# Mutating a nanobody against the chaperone NapD

NapD, from Pseudomonadota, is a small chaperone that assists the maturation of periplasmic nitrate reductase. The site considered here combines a helical stretch, where leucines lie among charged and polar residues, with neighbouring strand and loop positions.

Target sequence: MNITGVLVRALPARFPEALAALRNIAGVEIHAAEEDGGRIVLTLEDGAGYSVEDSLLKVHLIDCISDAALVYQYSDENLMKEMTA

Starting nanobody sequence: QVQLQESGGGLVQAGGSLRLSCAASGRTSDIIIMGWFRQAPGKEREFVAAVLWSGGSTYNADSVKGRFTISRDNAKNTVSLQMNSLKPEDTAVYYCAAKLRGGVSRPGAWYWGQGTQVTVSS

The predicted pose of the binder on its target:
């Protein structure tokens, strides 16, 4: 299971449009939204027919989003790899 | 800032193929995404395809899915668009586009090339 935390910057004048577009991406969960600063904190998660990488690309393609930065990444595969090494 | 130079446009018969290329120069180490948009006469610019620069994931608009393939060459800072089974409705100016890390001062967050004309005759 891969979970990636992302800080998104959206144009404040188009903030409702940005939220609506983000909600349409599979595997996206919005955790915080601050309109005046244009900041959105969300997670991306792998699922059936979608991946964190595909979803991250879709986030960047939203017209009113100016930036999306990875804040953290969590993976059960990395934990299991370290435990077996 | 990044400079984008398209090539490969031209005239082709319906059902034919073309390959577009776009070379990036300048702040190429900051590229997050490269892709293609197009604009037909009297229409708004529309998304065609994009590739995530570090991981290689791609996404195509529904209208070109299965016909167009985007690819990248990170060593040459080049993105290409293979266009197969071309239709007259694919006629447009095709623009290379890039998003860079660190946000942008411009609305829309894309840097644009000058465009290359693709004309598909019936």
């Amino acid at each position: 299971m891969n979970i990636t935390g992302v800080l998104v910057r959206a144009l404040p004048a188009r903030f409702p449009e940005a939220l609506a577009a983000l909600r349409n991406i599979a595997g996206v969960e919005i955790h915080a939204a601050e309109e005046d600063g244009g900041r959105i904190v969300l997670t991306l998660e792998d699922g059936a027919g979608y991946s964190v990488e595909d979803s991250l690309l879709k986030v960047h393609l939203i017209d009113c989003i100016s930036d999306a930065a990875l804040v953290y990444q969590y993976s059960d595969e990395n934990l299991m790899k370290e435990m077996t090494a | 800032q990044v400079q984008l130079q398209e090539s490969g446009g031209g005239l082709v018969q319906a059902g034919g193929s073309l390959r577009l290329s776009c070379a990036a120069s300048g702040r190429t180490s900051d590229i997050i995404i490269m892709g293609w948009f197009r604009q037909a006469p009297g229409k708004e610019r529309e998304f065609v395809a994009a590739v995530l620069w570090s991981g290689g994931s791609t996404y195509n608009a529904d209208s070109v899915k299965g016909r167009f393939t985007i690819s990248r060459d990170n060593a040459k800072n080049t993105v290409s668009l293979q266009m197969n089974s071309l239709k007259p409705e694919d006629t447009a100016v095709y623009y290379c586009a890039a998003k860079l890390r660190g946000g942008v001062s411009r609305p829309g967050a894309w840097y644009w090339g000058q465009g290359t004309q693709v004309t598909v005759s019936s």

Residues are numbered sequentially along each chain, not by an antibody scheme. All structures and binding effects described here came from computation rather than experiment.

The 122-residue starting nanobody could not be placed on NapD with confidence. Each step mutated the incumbent, the best design so far, and mutations were carried forward only if they improved on it.

## Step 1: K99D

Engineered into the starting design, the K99D mutation loosened predicted binding. It reversed a charge in CDR3, but neither version had a reliable pose, so contacts could not explain the decline. Lys99 stayed.

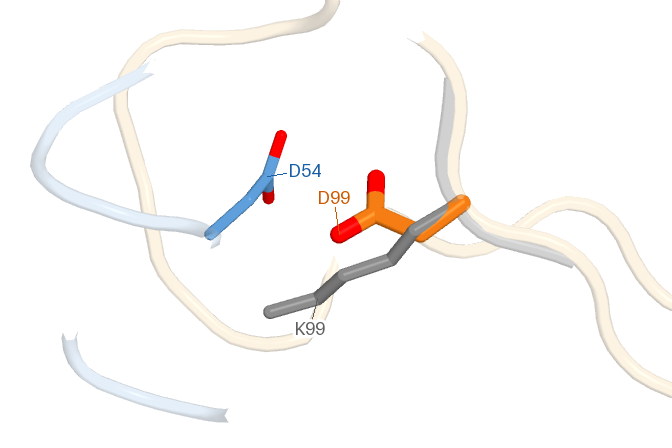
K99D near target Asp54, with the old binder laid onto the new pose, the old side chain gray, the new one orange and target residues blue. The close-ups each come from a single predicted structure, whose polar contacts are dashed; only those that persist from model to model count as bonds in the text.

## Step 2: Y59N

Predicted affinity went up with Y59N. The nanobody now adopted a credible pose, with Asn59 of CDR2 against the target's helical Leu57 and Leu61. The smaller side chain may have let CDR2 approach a surface that a tyrosine ring obstructed. This variant became the incumbent.

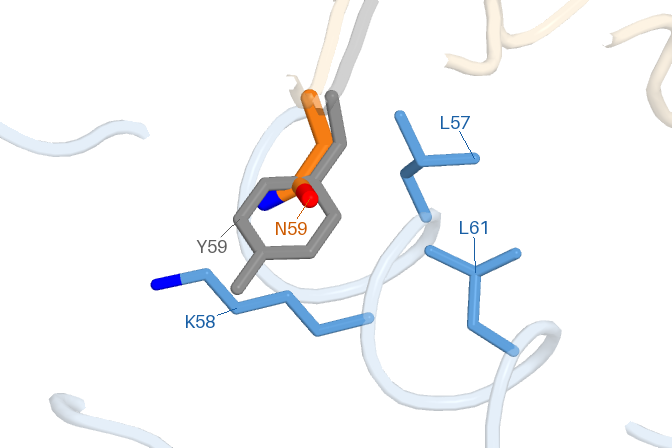
Y59N beside target Leu57, Lys58 and Leu61.

## Step 3: I32A/K99F/W110I

The consequence of I32A/K99F/W110I was greatly weakened predicted binding. In the incumbent, Ile32 rested on target His60, Lys99 hydrogen-bonded to that histidine's backbone, and Trp110 lay against target Leu61. The variant had no dependable pose. It lost a hydrogen-bond donor and shrank two hydrophobic side chains, and any of these changes could have mattered.

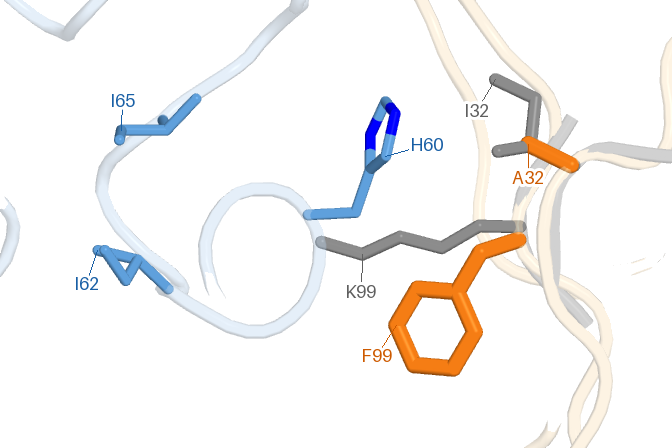
K99F and I32A laid onto the earlier pose, near target His60, Ile62 and Ile65.

## Step 4: A50P

As for A50P, the nanobody was predicted to bind far worse. Ala50 of CDR2 had only grazed target Leu57 and Leu61, yet the proline variant could not be placed reliably. Proline removes a backbone NH and restricts the chain, so it may have distorted the base of CDR2.

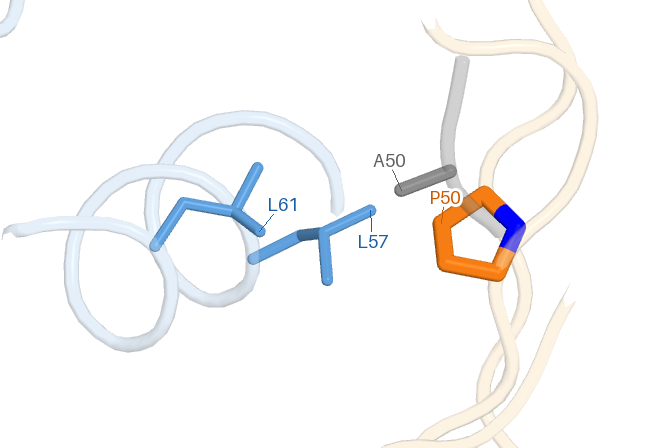
A50P beside target Leu57 and Leu61.

## Step 5: L52G/P107I/W110D

With L52G/P107I/W110D, the modelled grip on NapD was far worse. Binder Leu52 had packed against target Glu53, Leu56 and Leu57, Pro107 against target Leu11 and Ser66, and Trp110 against target Leu61. No convincing pose remained. Stripping away a leucine and putting a charge beside a hydrophobic residue were both plausible costs, though neither was tested alone.

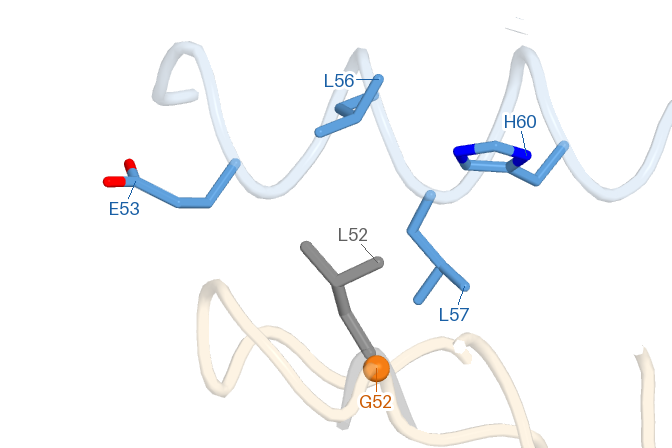
L52G laid onto the earlier pose, near target Glu53, Leu56, Leu57 and His60.

## Step 6: I32V/S57T/L100A

Introduced together, I32V/S57T/L100A tightened predicted binding, and all three were carried forward. Val32 kept the contact with target His60. Binder Ser57 had packed on target Glu53 and hydrogen-bonded to Asp54, whereas Thr57 packed against both. Binder position 100 made no persistent contact before or after.

Elsewhere, Asn59 lost target Leu61, but Lys99 gained target Ser66, and the backbones of Gly102 and Gly108 formed hydrogen bonds to target Asp67. CDR3 seemed to have settled against the strand, although no single mutation could be credited.

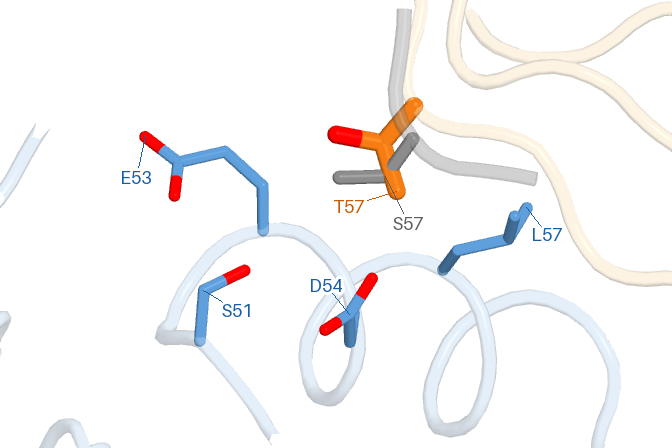
S57T among target Ser51, Glu53, Asp54 and Leu57.

## Step 7: L52M

Predicted affinity stayed about level with L52M. Methionine kept the contacts with target Leu56 and Leu57 and exchanged Glu53 for His60. A flexible hydrophobic chain of similar size apparently served as well as leucine, but without a gain the incumbent kept Leu52.

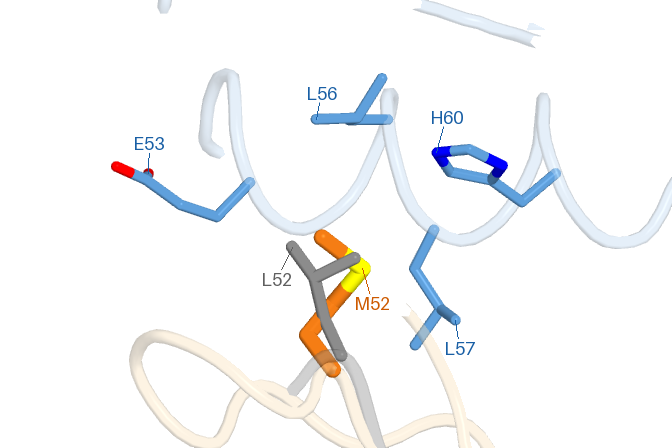
L52M beside target Glu53, Leu56, Leu57 and His60.

## Step 8: T58G

T58G resulted in much weaker predicted binding. Thr58 had only brushed target Leu57, so direct contact did little to explain why the pose became uncertain. Replacing a β-branched residue with flexible glycine may have loosened the CDR2 segment carrying Thr57 and Asn59.

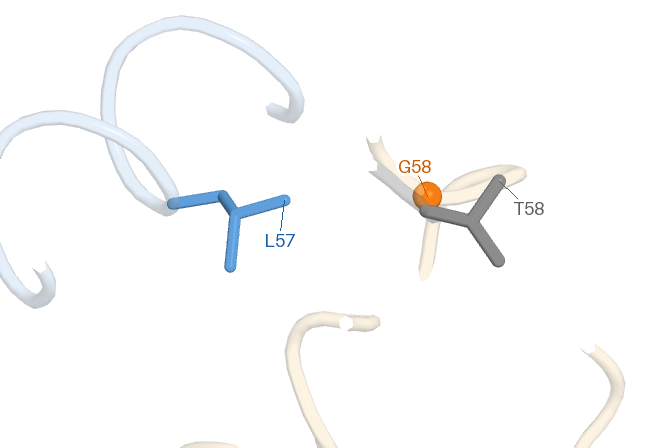
T58G near target Leu57.

## Step 9: G102R

In the case of G102R, the nanobody was expected to bind far worse. The backbone of Gly102 had hydrogen-bonded to target Asp67, and the variant lacked a trustworthy pose. Arginine might seem a natural partner for aspartate, but this contact probably depended on the small size or backbone freedom of glycine.

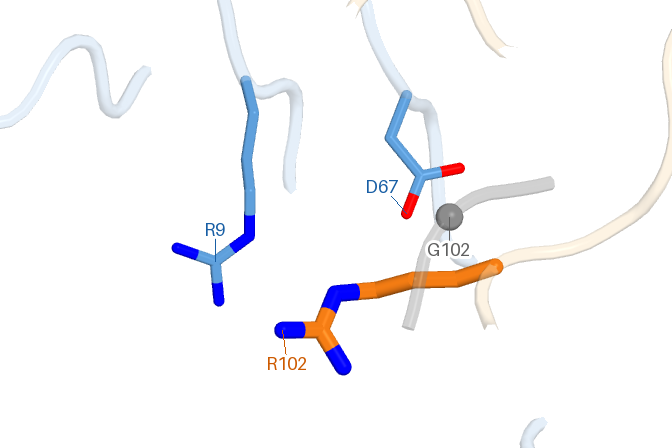
G102R near target Arg9 and Asp67.

## Step 10: T57H/G108R/W110L

With T57H/G108R/W110L, the nanobody held NapD far less well in the model. Thr57 had packed against target Glu53 and Asp54, the Gly108 backbone had bonded to target Asp67, and Trp110 had covered target Leu61. With helix and strand contacts altered together and no clear pose left, the loss could not be apportioned.

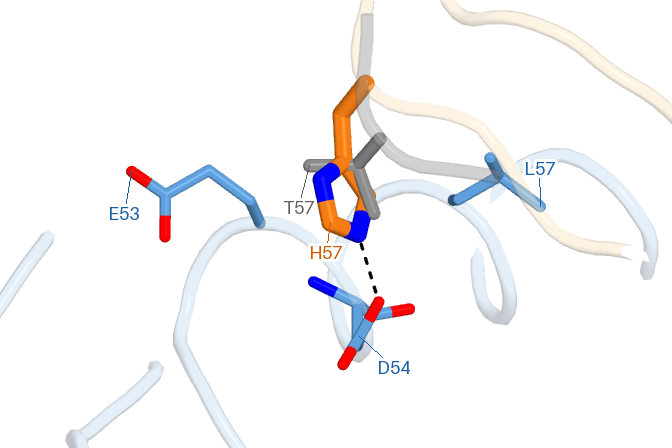
T57H near target Glu53, Asp54 and Leu57.

## Step 11: L52F

Built into the incumbent, L52F loosened predicted binding. Phenylalanine traded target Glu53 for His60 while keeping Leu56 and Leu57, and binder Lys99 gained a hydrogen bond to target His60. Methionine had made the same trade without penalty, so the contacts alone did not explain the result. The rigid, larger ring may have fitted less comfortably.

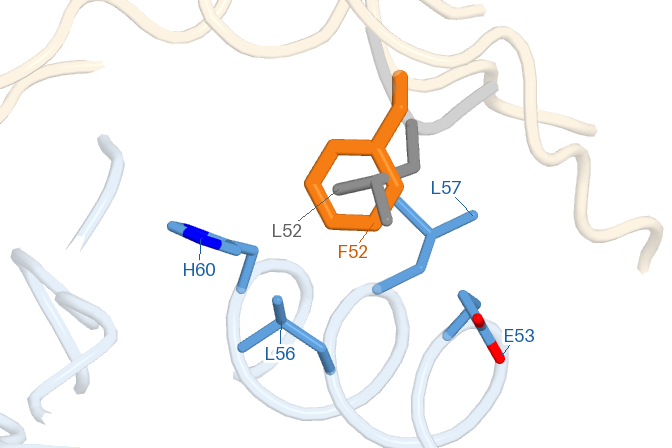
L52F beside target Glu53, Leu56, Leu57 and His60.

## Step 12: L52I/G102Q/G103P

Computed affinity dropped sharply with L52I/G102Q/G103P. Leu52 had rested on the target helix, Gly102 had bonded to target Asp67, and Gly103 had lightly touched target Arg9. The variant had no reliable placement. Replacing adjacent glycines could have stiffened CDR3, although the altered branching at binder position 52 may also have contributed.

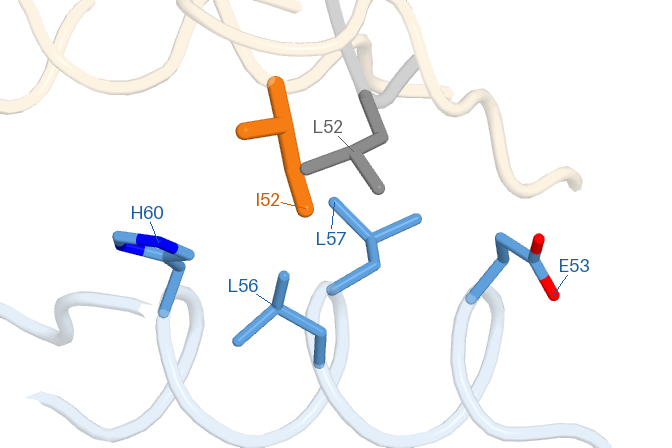
L52I near target Glu53, Leu56, Leu57 and His60.

## Step 13: I33L/L52I/G108S

The predicted consequence of I33L/L52I/G108S was severely weakened binding. Ile33 had contacted target Leu57 and His60, Leu52 the same helix, and Gly108 target Asp67. The mutations looked conservative, yet no credible pose survived. Leucine and isoleucine differ in shape, and serine needs more room than glycine, so each change was a possible cause.

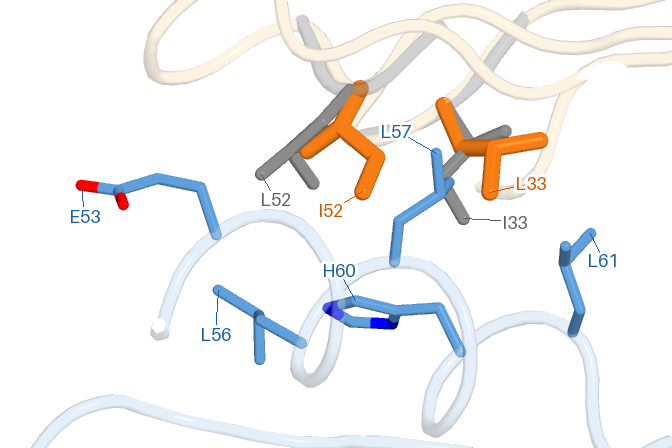
L52I and I33L laid onto the earlier pose, near target Glu53, Leu56, Leu57, His60 and Leu61.

## Step 14: G108A

As for G108A, the nanobody ended up binding far worse in the prediction. Ala108 touched target Asp67 but lacked glycine's backbone hydrogen bond to it. Binder Gly102 also lost its bond to that aspartate, and Leu52 lost target Leu57. A new hydrogen bond from Lys99 to target His60 did not compensate. One methyl group apparently sufficed to unseat the loop.

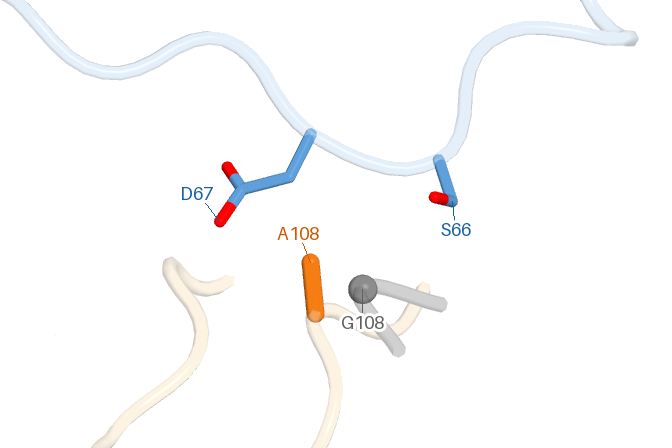
G108A beside target Ser66 and Asp67.

## Step 15: T57H/R106D/P107Q

With T57H/R106D/P107Q, the predicted grip was worse. His57 kept the packing on target Glu53 and Asp54 and added a hydrogen bond to the latter. However, Asp106 lost arginine's light contact with target Arg9, and Gln107 grazed only target Ser66, where proline had also reached Arg9 and Asp67.

Binder Lys99 lost target Ser66, and Gly102 and Gly108 lost their bonds to target Asp67. These CDR3 losses probably outweighed any gain in CDR2.

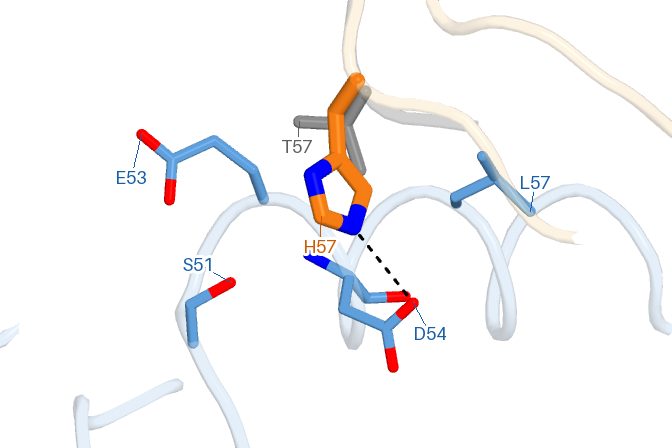
T57H among target Ser51, Glu53, Asp54 and Leu57.

## Step 16: N59Y

Engineered into the incumbent, N59Y greatly loosened predicted binding. Asn59 had packed against target Leu57, and restoring the original tyrosine left the pose uncertain again. This reversal of step 2 supported the inference that the ring was too bulky here.

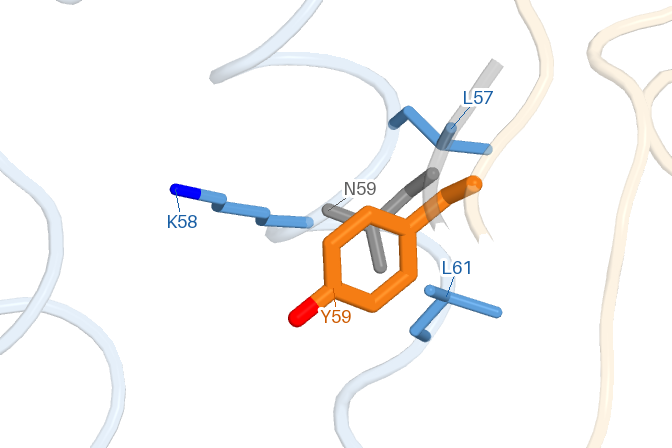
N59Y near target Leu57, Lys58 and Leu61.

## Step 17: I33V

Predicted affinity rose sharply with I33V, and the variant became the incumbent. Val33 of CDR1 lay against target Leu57 and His60, just as isoleucine had, so its contact partners did not explain the gain. Valine keeps the β-branch but is one carbon smaller, which may have allowed a closer fit against the helix.

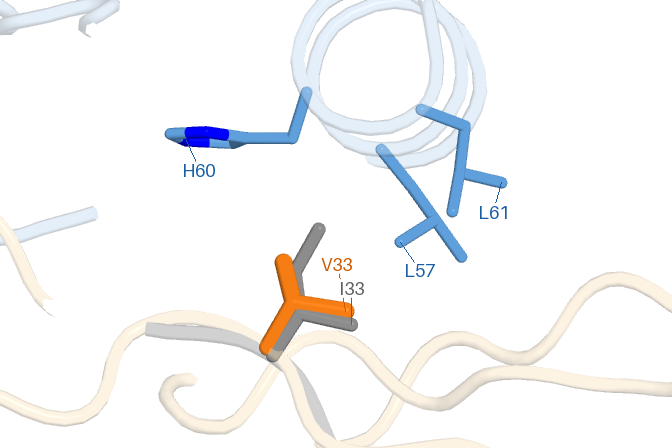
I33V beside target Leu57, His60 and Leu61.

## Step 18: G102R

In the Val33 background, G102R led to much weaker predicted binding. A pose was retained this time, but Arg102 made no lasting contact. The Gly102 backbone bond to target Asp67 vanished, along with those from Gly108 to target Asp67 and from Gly103 to target Arg9. The disruption thus appeared to spread along the loop.

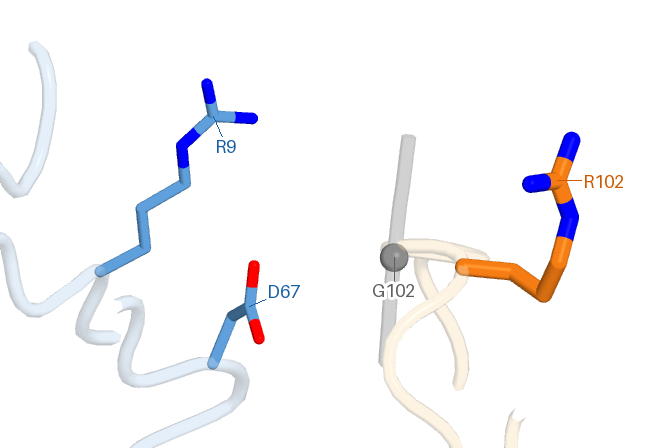
G102R beside target Arg9 and Asp67.

## Step 19: A50T/R106N/G108Y

As for A50T/R106N/G108Y, the nanobody was predicted to bind far worse. Ala50 had packed against target Leu61, Arg106 had skimmed target Arg9, and Gly108 had bonded to target Asp67. The variant could not be confidently placed. Since even alanine was costly at binder position 108, tyrosine was a likely cause, though it was not isolated.

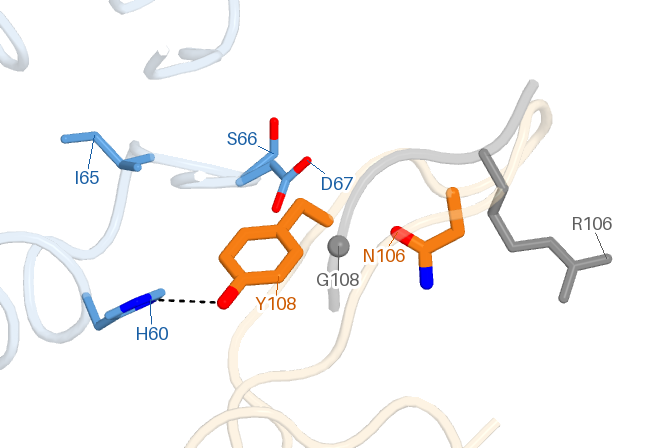
G108Y and R106N near target His60, Ile65, Ser66 and Asp67.

## The resulting design: I32V/I33V/S57T/Y59N/L100A

The best design overall came from step 17. It had a confidently modelled interface and was predicted to bind far better than the starting nanobody.

Final sequence: QVQLQESGGGLVQAGGSLRLSCAASGRTSDIVVMGWFRQAPGKEREFVAAVLWSGGTTNNADSVKGRFTISRDNAKNTVSLQMNSLKPEDTAVYYCAAKARGGVSRPGAWYWGQGTQVTVSS

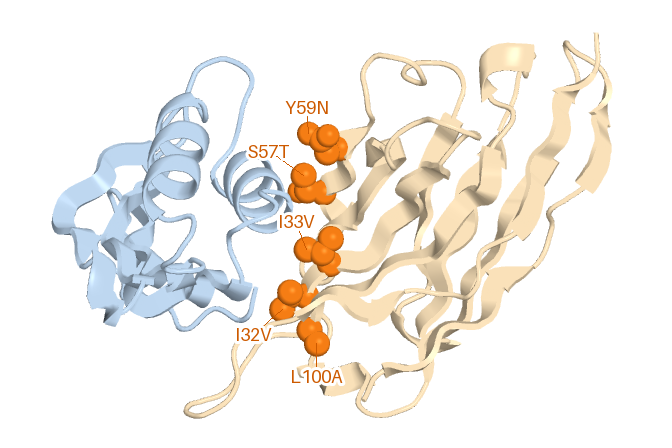
The final complex, with NapD pale blue, the nanobody pale orange and side chains that differ from the start as orange spheres.

## What NapD wants from a binder

Against the target's helical Leu56, Leu57, His60 and Leu61, the predictions favored closely fitting, mostly hydrophobic side chains. Binder Val32 and Val33 met target His60, while Ala50, Trp110 and framework Phe47 met target Leu61. Beside target Leu57, smaller residues were preferred: valine over isoleucine at binder position 33, and asparagine over tyrosine at 59. Binder position 52 suited leucine or methionine better than phenylalanine. Thr57 lay against the target's acidic Glu53 and Asp54, although its own contribution was never isolated.

Toward the target's strands, the predictions favored hydrogen bonds involving the backbone. Binder Lys99 bonded to the backbone of target His60 and Ile65, Gly102 and Gly108 to target Asp67, and Gly103 to target Arg9. The models favored keeping this lysine and these glycines, most clearly at positions 102 and 108, where single substitutions were very costly. They also argued against proline at binder position 50 and glycine at 58, where residues with little direct contact may hold CDR2 in shape.